Nanobody replacements at the surface of phosphoribosyl-ATP pyrophosphatase

A tyrosine sits where a short loop gives way to a helix in phosphoribosyl-ATP pyrophosphatase, and every binding loop (CDR) of the starting nanobody touches it. All structures and outcomes here are a computer model's plausible guesses, not measurements.

Target sequence: MSDVLQSLYGTVTRRKSENREGSYTCYLFEQGLDKILKKCGEECSEVIIAAKNGNNHETVMEISDLLYHLTVLMVQEGITPEAVEAELEKRSHKTGNLKKFHKADRNT

Starting nanobody: QLQLVESGGGLVQAGGSMRLSCAASGTIKNAYLGWHRQAPGKQRELVAKIVDDDPDYDDSVKGRFTISRDNTKNTVYLQMNSLKVEDTAVYYCAAVFEYYEEKTYWGQGTQVTVSS

The predicted pose of the binder on its target:
Amino acid sequence: MSDVLQSLYGTVTRRKSENREGSYTCYLFEQGLDKILKKCGEECSEVIIAAKNGNNHETVMEISDLLYHLTVLMVQEGITPEAVEAELEKRSHKTGNLKKFHKADRNT
Amino acid sequence: QLQLVESGGGLVQAGGSMRLSCAASGTIKNAYLGWHRQAPGKQRELVAKIVDDDPDYDDSVKGRFTISRDNTKNTVYLQMNSLKVEDTAVYYCAAVFEYYEEKTYWGQGTQVTVSS
């Protein structure tokens, strides 16, 4: 699982610096953050629809599409898989407060 | 493995119209899609592409050709209007599906011949 996501992160990172002929990933980076965010929202909506329809195969495909676009977002913003994994690991090992949401402070 | 199959080519008189189709064996939803052509003795050139909902065209066909897609049929189209003899070529469908590989898949091509 994490090896596949790490490999995906590496591939997307490489695409950010490449010339874009024939690349959907390069297209996303050329369009910029707002397009990437819009695609993340769209894929999340597709996950919801597939799940509400009870279509597990489609739900897996839409979750995979969402994870891909989130990976593009992470590369765009310089967020590493290690940073996300560290936060999740911290929550899984701490007593209490797993329900608290830590958001980025806008002024910090 | 993804497969692409073009259809709709043939002989047409100058000024006429023709619609090419490219059926894909898998989903084209988030694919990078394009049509290329290769005239005799020339290099293959991009004619039209569509990524998401954003079509783009070579200047030589702008206003005459329209690329479109039908995700429910996994099919991409090229509507060619006001055809000219210089549009004579083999037309190839191209697609990139696998995000992290970004491998280009090609059809076998369909001949378009524009007679004067």
């Amino acid at each position: 699982m994490s090896d596949v996501l790490q490999s995906l992160y590496g591939t997307v990172t490489r695409r950010k610096s490449e010339n874009r002929e024939g690349s959907y990933t390069c297209y996303l980076f050329e369009q910029g953050l707002d397009k990437i965010l819009k695609k993340c929202g769209e894929e999340c909506s597709e996950v919801i629809i597939a799940a509400k329809n009870g279509n597990n195969h489609e739900t897996v495909m839409e979750i995979s599409d969402l994870l891909y676009h989130l990976t593009v977002l992470m590369v765009q913003e310089g967020i590493t898989p290690e940073a996300v994994e560290a936060e999740l690991e911290k929550r899984s090992h701490k007593t209490g407060n797993l329900k608290k949401f830590h958001k980025a402070d806008r002024n910090t | 493995q993804l497969q692409l199959v073009e259809s709709g080519g043939g002989l047409v008189q100058a000024g006429g119209s023709m619609r090419l189709s490219c059926a894909a064996s898998g989903t084209i939803k988030n694919a990078y899609l394009g049509w290329h052509r290769q005239a005799p003795g020339k290099q293959r050139e991009l004619v039209a592409k569509i990524v998401d909902d954003d079509p783009d065209y070579d200047d030589s066909v702008k206003g005459r050709f329209t690329i479109s897609r039908d995700n429910t049929k996994n099919t991409v189209y090229l509507q060619m209007n006001s055809l000219k003899v210089e549009d004579t070529a083999v037309y190839y469908c191209a697609a990139v599906f696998e995000y992290y590989e970004e491998k280009t898949y090609w059809g076998q091509g369909t001949q378009v011949t524009v007679s004067s």

Numbering is sequential along each chain, not an antibody scheme. The tyrosine is the target's Y24, and the site also includes basic R15, K35 and K39, acidic E43, E62 and D65, and hydrophobic V4 and L8. Replacements are always in the nanobody, and the residues they contact are the target's. Each trial is built on and compared with the parent, the best design so far.

Does D52W+D54Q, in CDR2, improve the fit to the target?

Prediction: No, binding worsens greatly. In the parent, D52 forms salt bridges with K35 and K39, D54 hydrogen-bonds to Y27, and both rest against that ring. The variant cannot be placed reliably, so lost charge pairing is only a plausible cause.

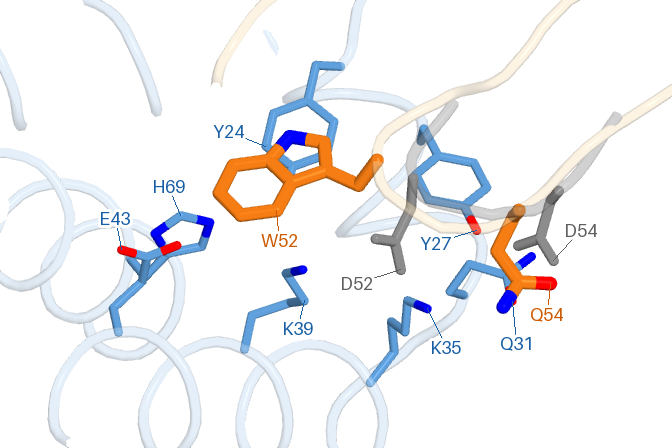
D52W+D54Q, with old side chains gray, new ones orange and target residues, including Y27, K35 and K39, blue. Throughout, dashed lines are the polar contacts of just the one model drawn; the description keeps to bonds found in a majority of the models.

What is the binding outcome of Y32V+Y99M+Y100F?

Prediction: Improved binding, and this becomes the parent. In CDR1, position 32 moves its contact from G22 to Y24. In CDR3, M99 keeps Y68 but gives up Y24 and a hydrogen bond to D65, while F100 keeps L8 but leaves T11 and R15. The nanobody's E98 gains hydrogen bonds to R15 and S23. Less polar side chains may suit the surface around L8 and Y68, though no single replacement can take the credit.

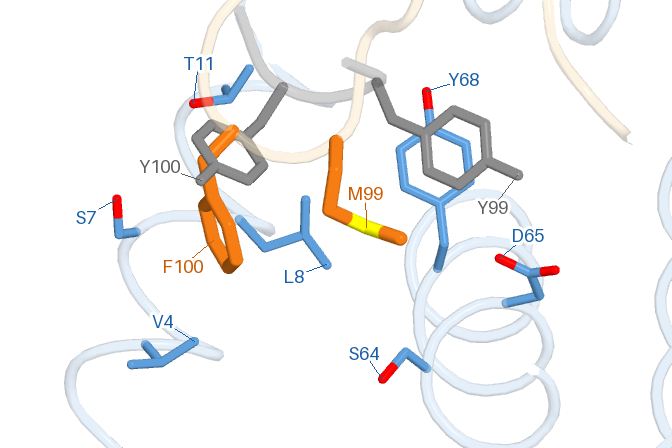
Y99M+Y100F beside target L8, T11, D65 and Y68.

K29T+E98Q: keep or toss?

Prediction: Toss; binding worsens sharply. The parent's K29, in CDR1, pairs with E43, E62 and D65, while E98 hydrogen-bonds to S23, T25 and the backbone of Y24 and T25. No dependable complex emerges, perhaps because neutral side chains hold these polar sites less well.

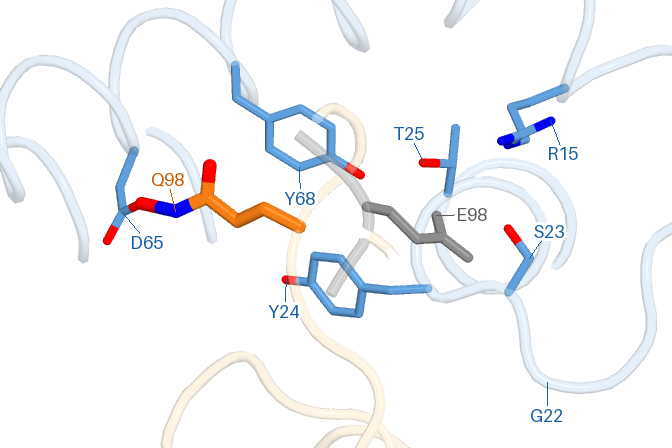
E98Q beside target R15, S23, Y24 and T25.

Does D52K+M99Q+F100I make the interface more complementary?

Prediction: No, binding is far worse, and the new contacts are uncertain. Lysine puts a positive charge where D52 meets K35 and K39, so repulsion is a reasonable guess. The other replacements may also disturb packing against Y68 and L8.

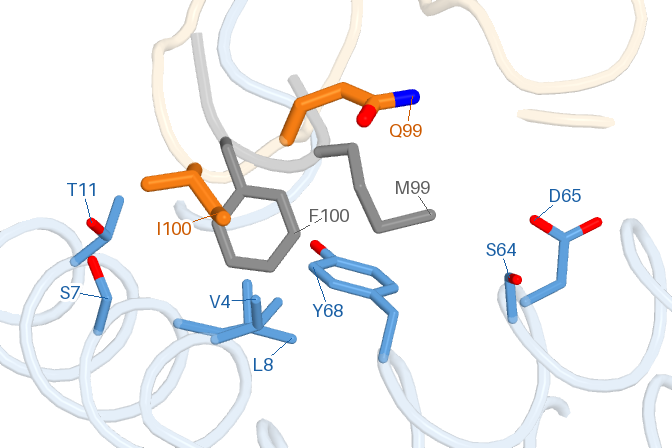
M99Q+F100I near target L8, T11 and Y68.

How does binding respond to K49A+D54E+E98A?

Prediction: Impaired binding. In CDR2, A49 loses a faint touch on G22, and E54 only grazes Y27 and Q31, without the hydrogen bond to Y27. A98 lies against Y24 and Y68 but lacks glutamate's bonds around S23 and T25. A new hydrogen bond from D52 to Y27 apparently does not compensate.

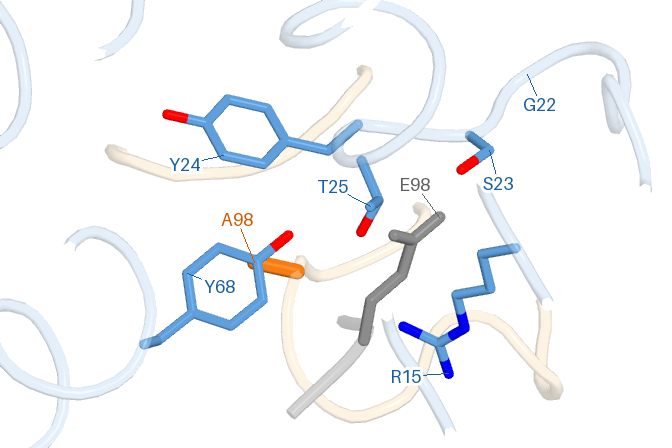
E98A among target S23, Y24, T25 and Y68.

N30K+D52A+V96E: keep or toss, binding-wise?

Prediction: Toss; binding worsens greatly. In CDR1, N30's hydrogen bonds to E43 and D65 become K30 salt bridges with those acids and E62, but neighbouring K29 loses E43 and D65, suggesting that the lysines compete. E96, at a previously idle CDR3 position, pairs with R20, while A52 lets go of Y27, K35 and K39. New salt bridges here come alongside the loss of old ones.

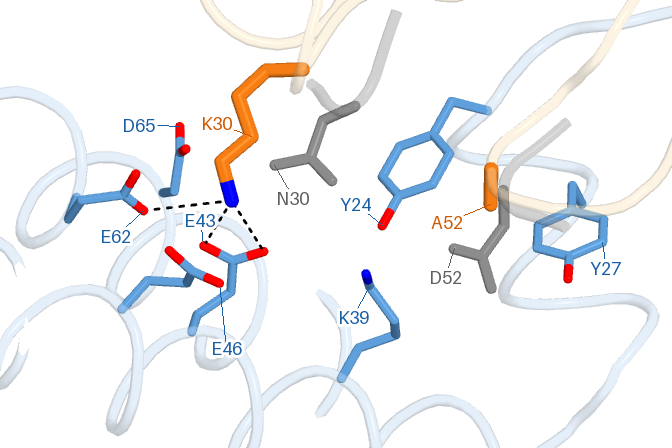
N30K+D52A with target Y27, K39, E43, E62 and D65.

Does V51L+E98W+F100W improve the fit?

Prediction: No, binding is much worse. L51 in CDR2 adds K35 to its contacts with Y24 and Y27, and W100 reaches V4 as well as L8. However, W98 trades glutamate's hydrogen bonds for contact with Y24 and Y68. The nanobody shifts and K29 loses E43 and D65, possibly because the added bulk does not fit the original arrangement.

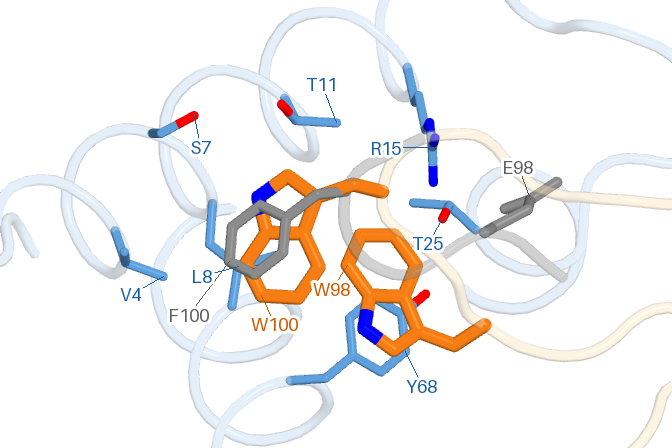
E98W+F100W with target V4, L8, R15 and Y68.

What happens to binding with V51W+D54G?

Prediction: Severely impaired binding, with no trustworthy placement on the target. Tryptophan may be too large for valine's place against Y24 and Y27, and glycine has no side chain to take over D54's bond to Y27.

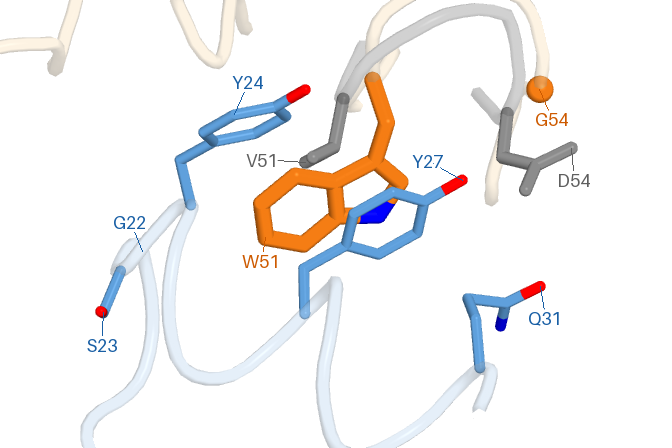
V51W+D54G near target Y24, Y27 and Q31.

D52Y+D54M: keep or toss?

Prediction: Toss; binding falls steeply. Y52 lies against Y27, K35 and K39 and hydrogen-bonds to E42, but the salt bridges are gone. M54 touches Y27 without a hydrogen bond, and F100 leaves L8. Mere contact with the target's lysines seems a poor substitute for an opposite charge.

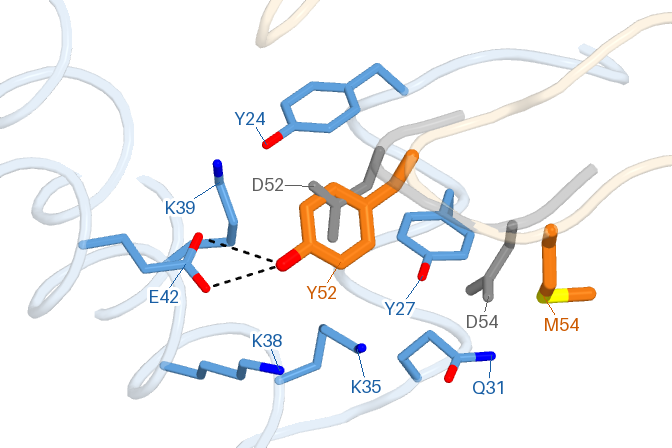
D52Y+D54M beside target Y27, K35, K39 and E42.

Does F97L+E102L, in CDR3, improve complementarity?

Prediction: No, binding is about the same, and the parent stays. Position 97 makes no lasting contact either way. L102 exchanges a salt bridge with R20 for packing against R20 and S23, and F100 gains a backbone hydrogen bond to R15. The salt bridge may be dispensable, or these gains may offset its loss.

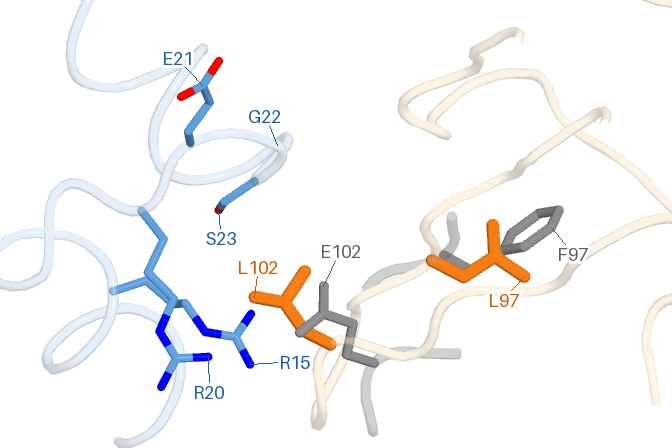
F97L+E102L with target R15, R20 and S23.

What is the binding outcome of K29Y+E98R+F100H?

Prediction: Greatly impaired binding. Y29 only brushes E43 and D65 in place of lysine's salt bridges, and H100 loses L8. R98 leaves S23 and T25 to pair with E43, close to the like-charged K39. The nanobody moves and D52 parts from K35, so the charge reversal may be helping to pull the interface out of register.

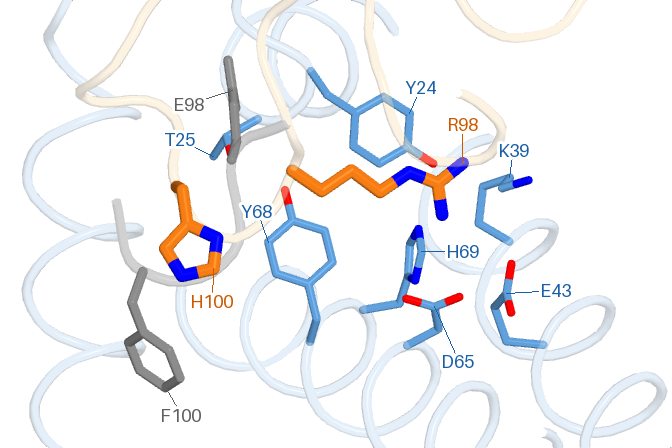
E98R+F100H with target Y24, T25, K39 and E43.

D54W+E98Q: keep or toss?

Prediction: Toss; binding is far worse. The replacements alter hydrogen-bond partners of Y27 and of S23 and T25, and the resulting structure is too uncertain to interpret. K29T+E98Q behaves likewise, which casts suspicion on the shared E98Q without isolating it.

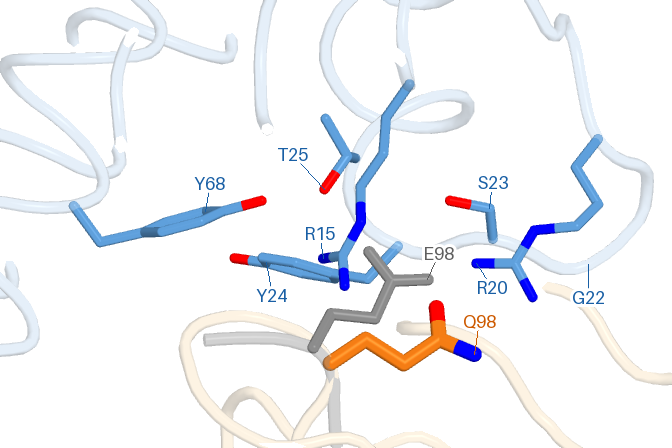
E98Q near target R15, R20, S23 and T25.

Does K29F+V51Y+V96M suit the target better?

Prediction: No, binding worsens greatly. Y51 extends beyond Y24 and Y27 to G22 and S23, and M96 newly reaches G22. F29 rests on S64 and D65 without lysine's salt bridges, and D52 slips off Y27. The extra packing probably cannot repay leaving the acidic cluster without its positive partner.

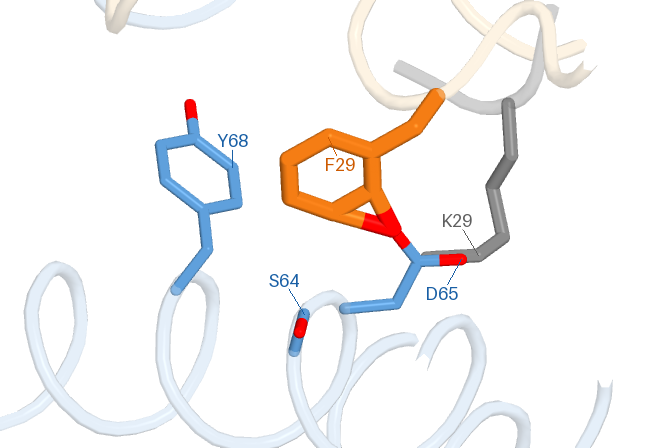
K29F near target S64, D65 and Y68, with the old binder laid onto the new pose.

How does binding respond to E98D+K103R, in CDR3?

Prediction: Improved binding, and this becomes the parent. The shorter D98 keeps the hydrogen bonds to S23 and T25 and adds a salt bridge with R15. Elsewhere, K49 pairs with E21, V32 meets S23 and the F100 backbone bonds to R15, although N30 loses its bond to E43. Neither residue at 103 holds the target, so aspartate is the likelier contributor, though it is not tested alone.

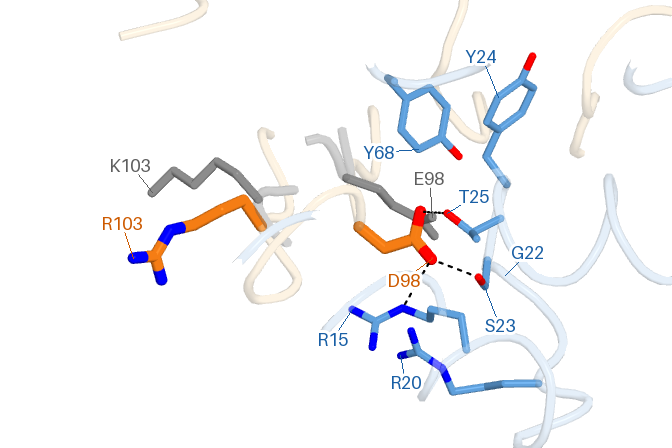
E98D+K103R with target R15, S23 and T25.

V32Y+D54W+M99F: keep or toss, binding-wise?

Prediction: Toss; binding worsens. Y32 retains G22 but loses S23 and Y24, and F99 retains Y68 but loses the L8 contact that methionine makes in this parent. W54, like aspartate, both touches and hydrogen-bonds to Y27. The rings at 32 and 99 may fit less closely than compact valine and flexible methionine.

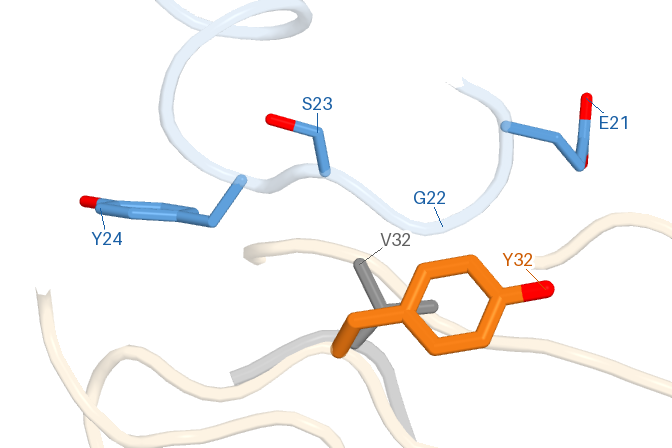
V32Y beside target G22, S23 and Y24.

Does A31S+V96T improve the fit to the target?

Prediction: Yes, binding improves, and both replacements pass into the parent. S31 in CDR1 lightly touches Y24, where alanine has no lasting contact, and T96 grazes G22 just as valine does. Each adds a hydroxyl with little change in size, but the contacts do not explain the gain.

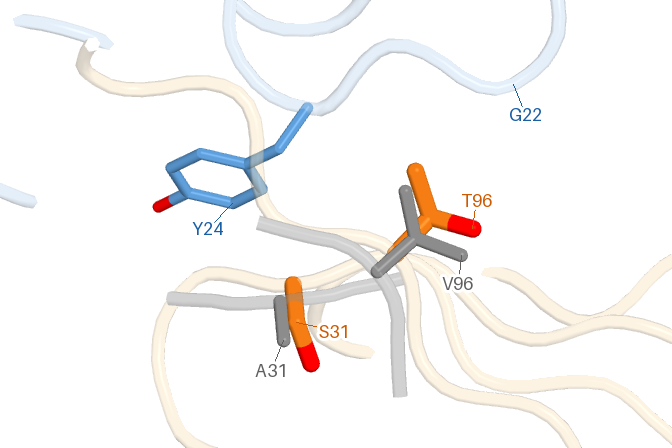
A31S+V96T near target G22 and Y24.

What happens to binding with S31I+F100P?

Prediction: Impaired binding, so the parent stays. I31 skims Y24 much as serine does. F100 covers V4, S7 and L8 and bonds through its backbone to R15, whereas P100 only brushes T11 and R15, and M99 also loses L8. Proline lacks the aromatic ring's reach and constrains the backbone, and either could matter.

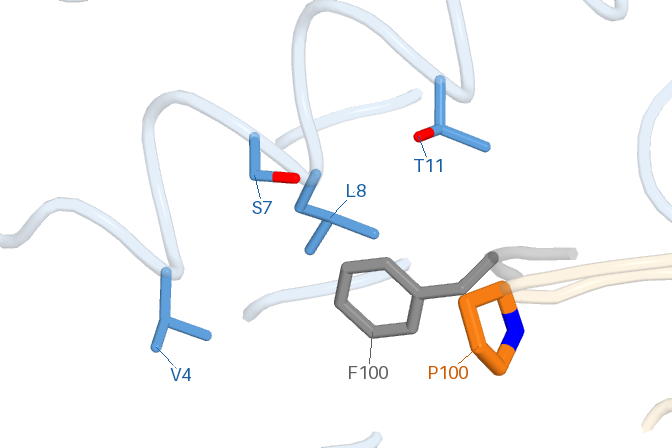
F100P beside target V4, S7, L8 and T11.

The best design overall carries A31S+Y32V+V96T+E98D+Y99M+Y100F+K103R. It is predicted to bind far better than the starting nanobody, with a confidently modelled interface.

Final nanobody: QLQLVESGGGLVQAGGSMRLSCAASGTIKNSVLGWHRQAPGKQRELVAKIVDDDPDYDDSVKGRFTISRDNTKNTVYLQMNSLKVEDTAVYYCAATFDMFEERTYWGQGTQVTVSS

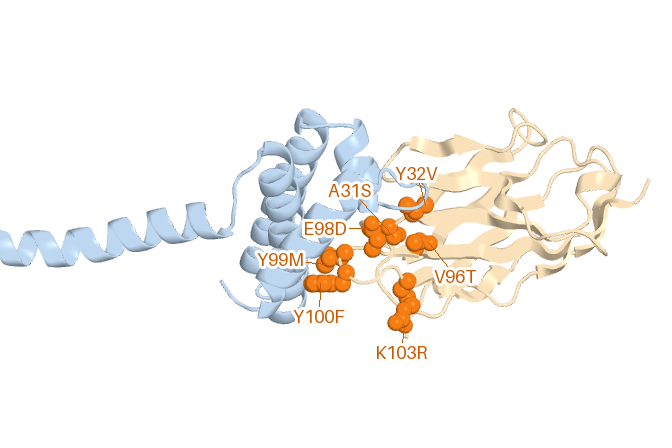
The whole final complex, with the target pale blue, the binder pale orange and side chains that differ from the start as orange spheres.

For this target, the predictions favor matched charges across the binder's loops: lysine at 29 for the target's E43, E62 and D65, aspartate at 52 for K35 and K39, and an acid at 98, aspartate in the best design, for R15, S23 and T25. Between these anchors, they favor compact valines at 32 and 51 against Y24, and aspartate at 54 bonding to Y27. Methionine at 99 and phenylalanine at 100 cover the largely nonpolar surface of V4, L8 and Y68. Small hydroxyl-bearing residues at 31 and 96 are favored as a pair, while 97 and 102 appear more tolerant.

Because every trial combines replacements, these preferences remain inferences. The predictions argue against removing or reversing the charges at 29, 52 and 98, enlarging 51 or placing proline at 100, and against adding contacts at the cost of the anchoring salt bridges and hydrogen bonds.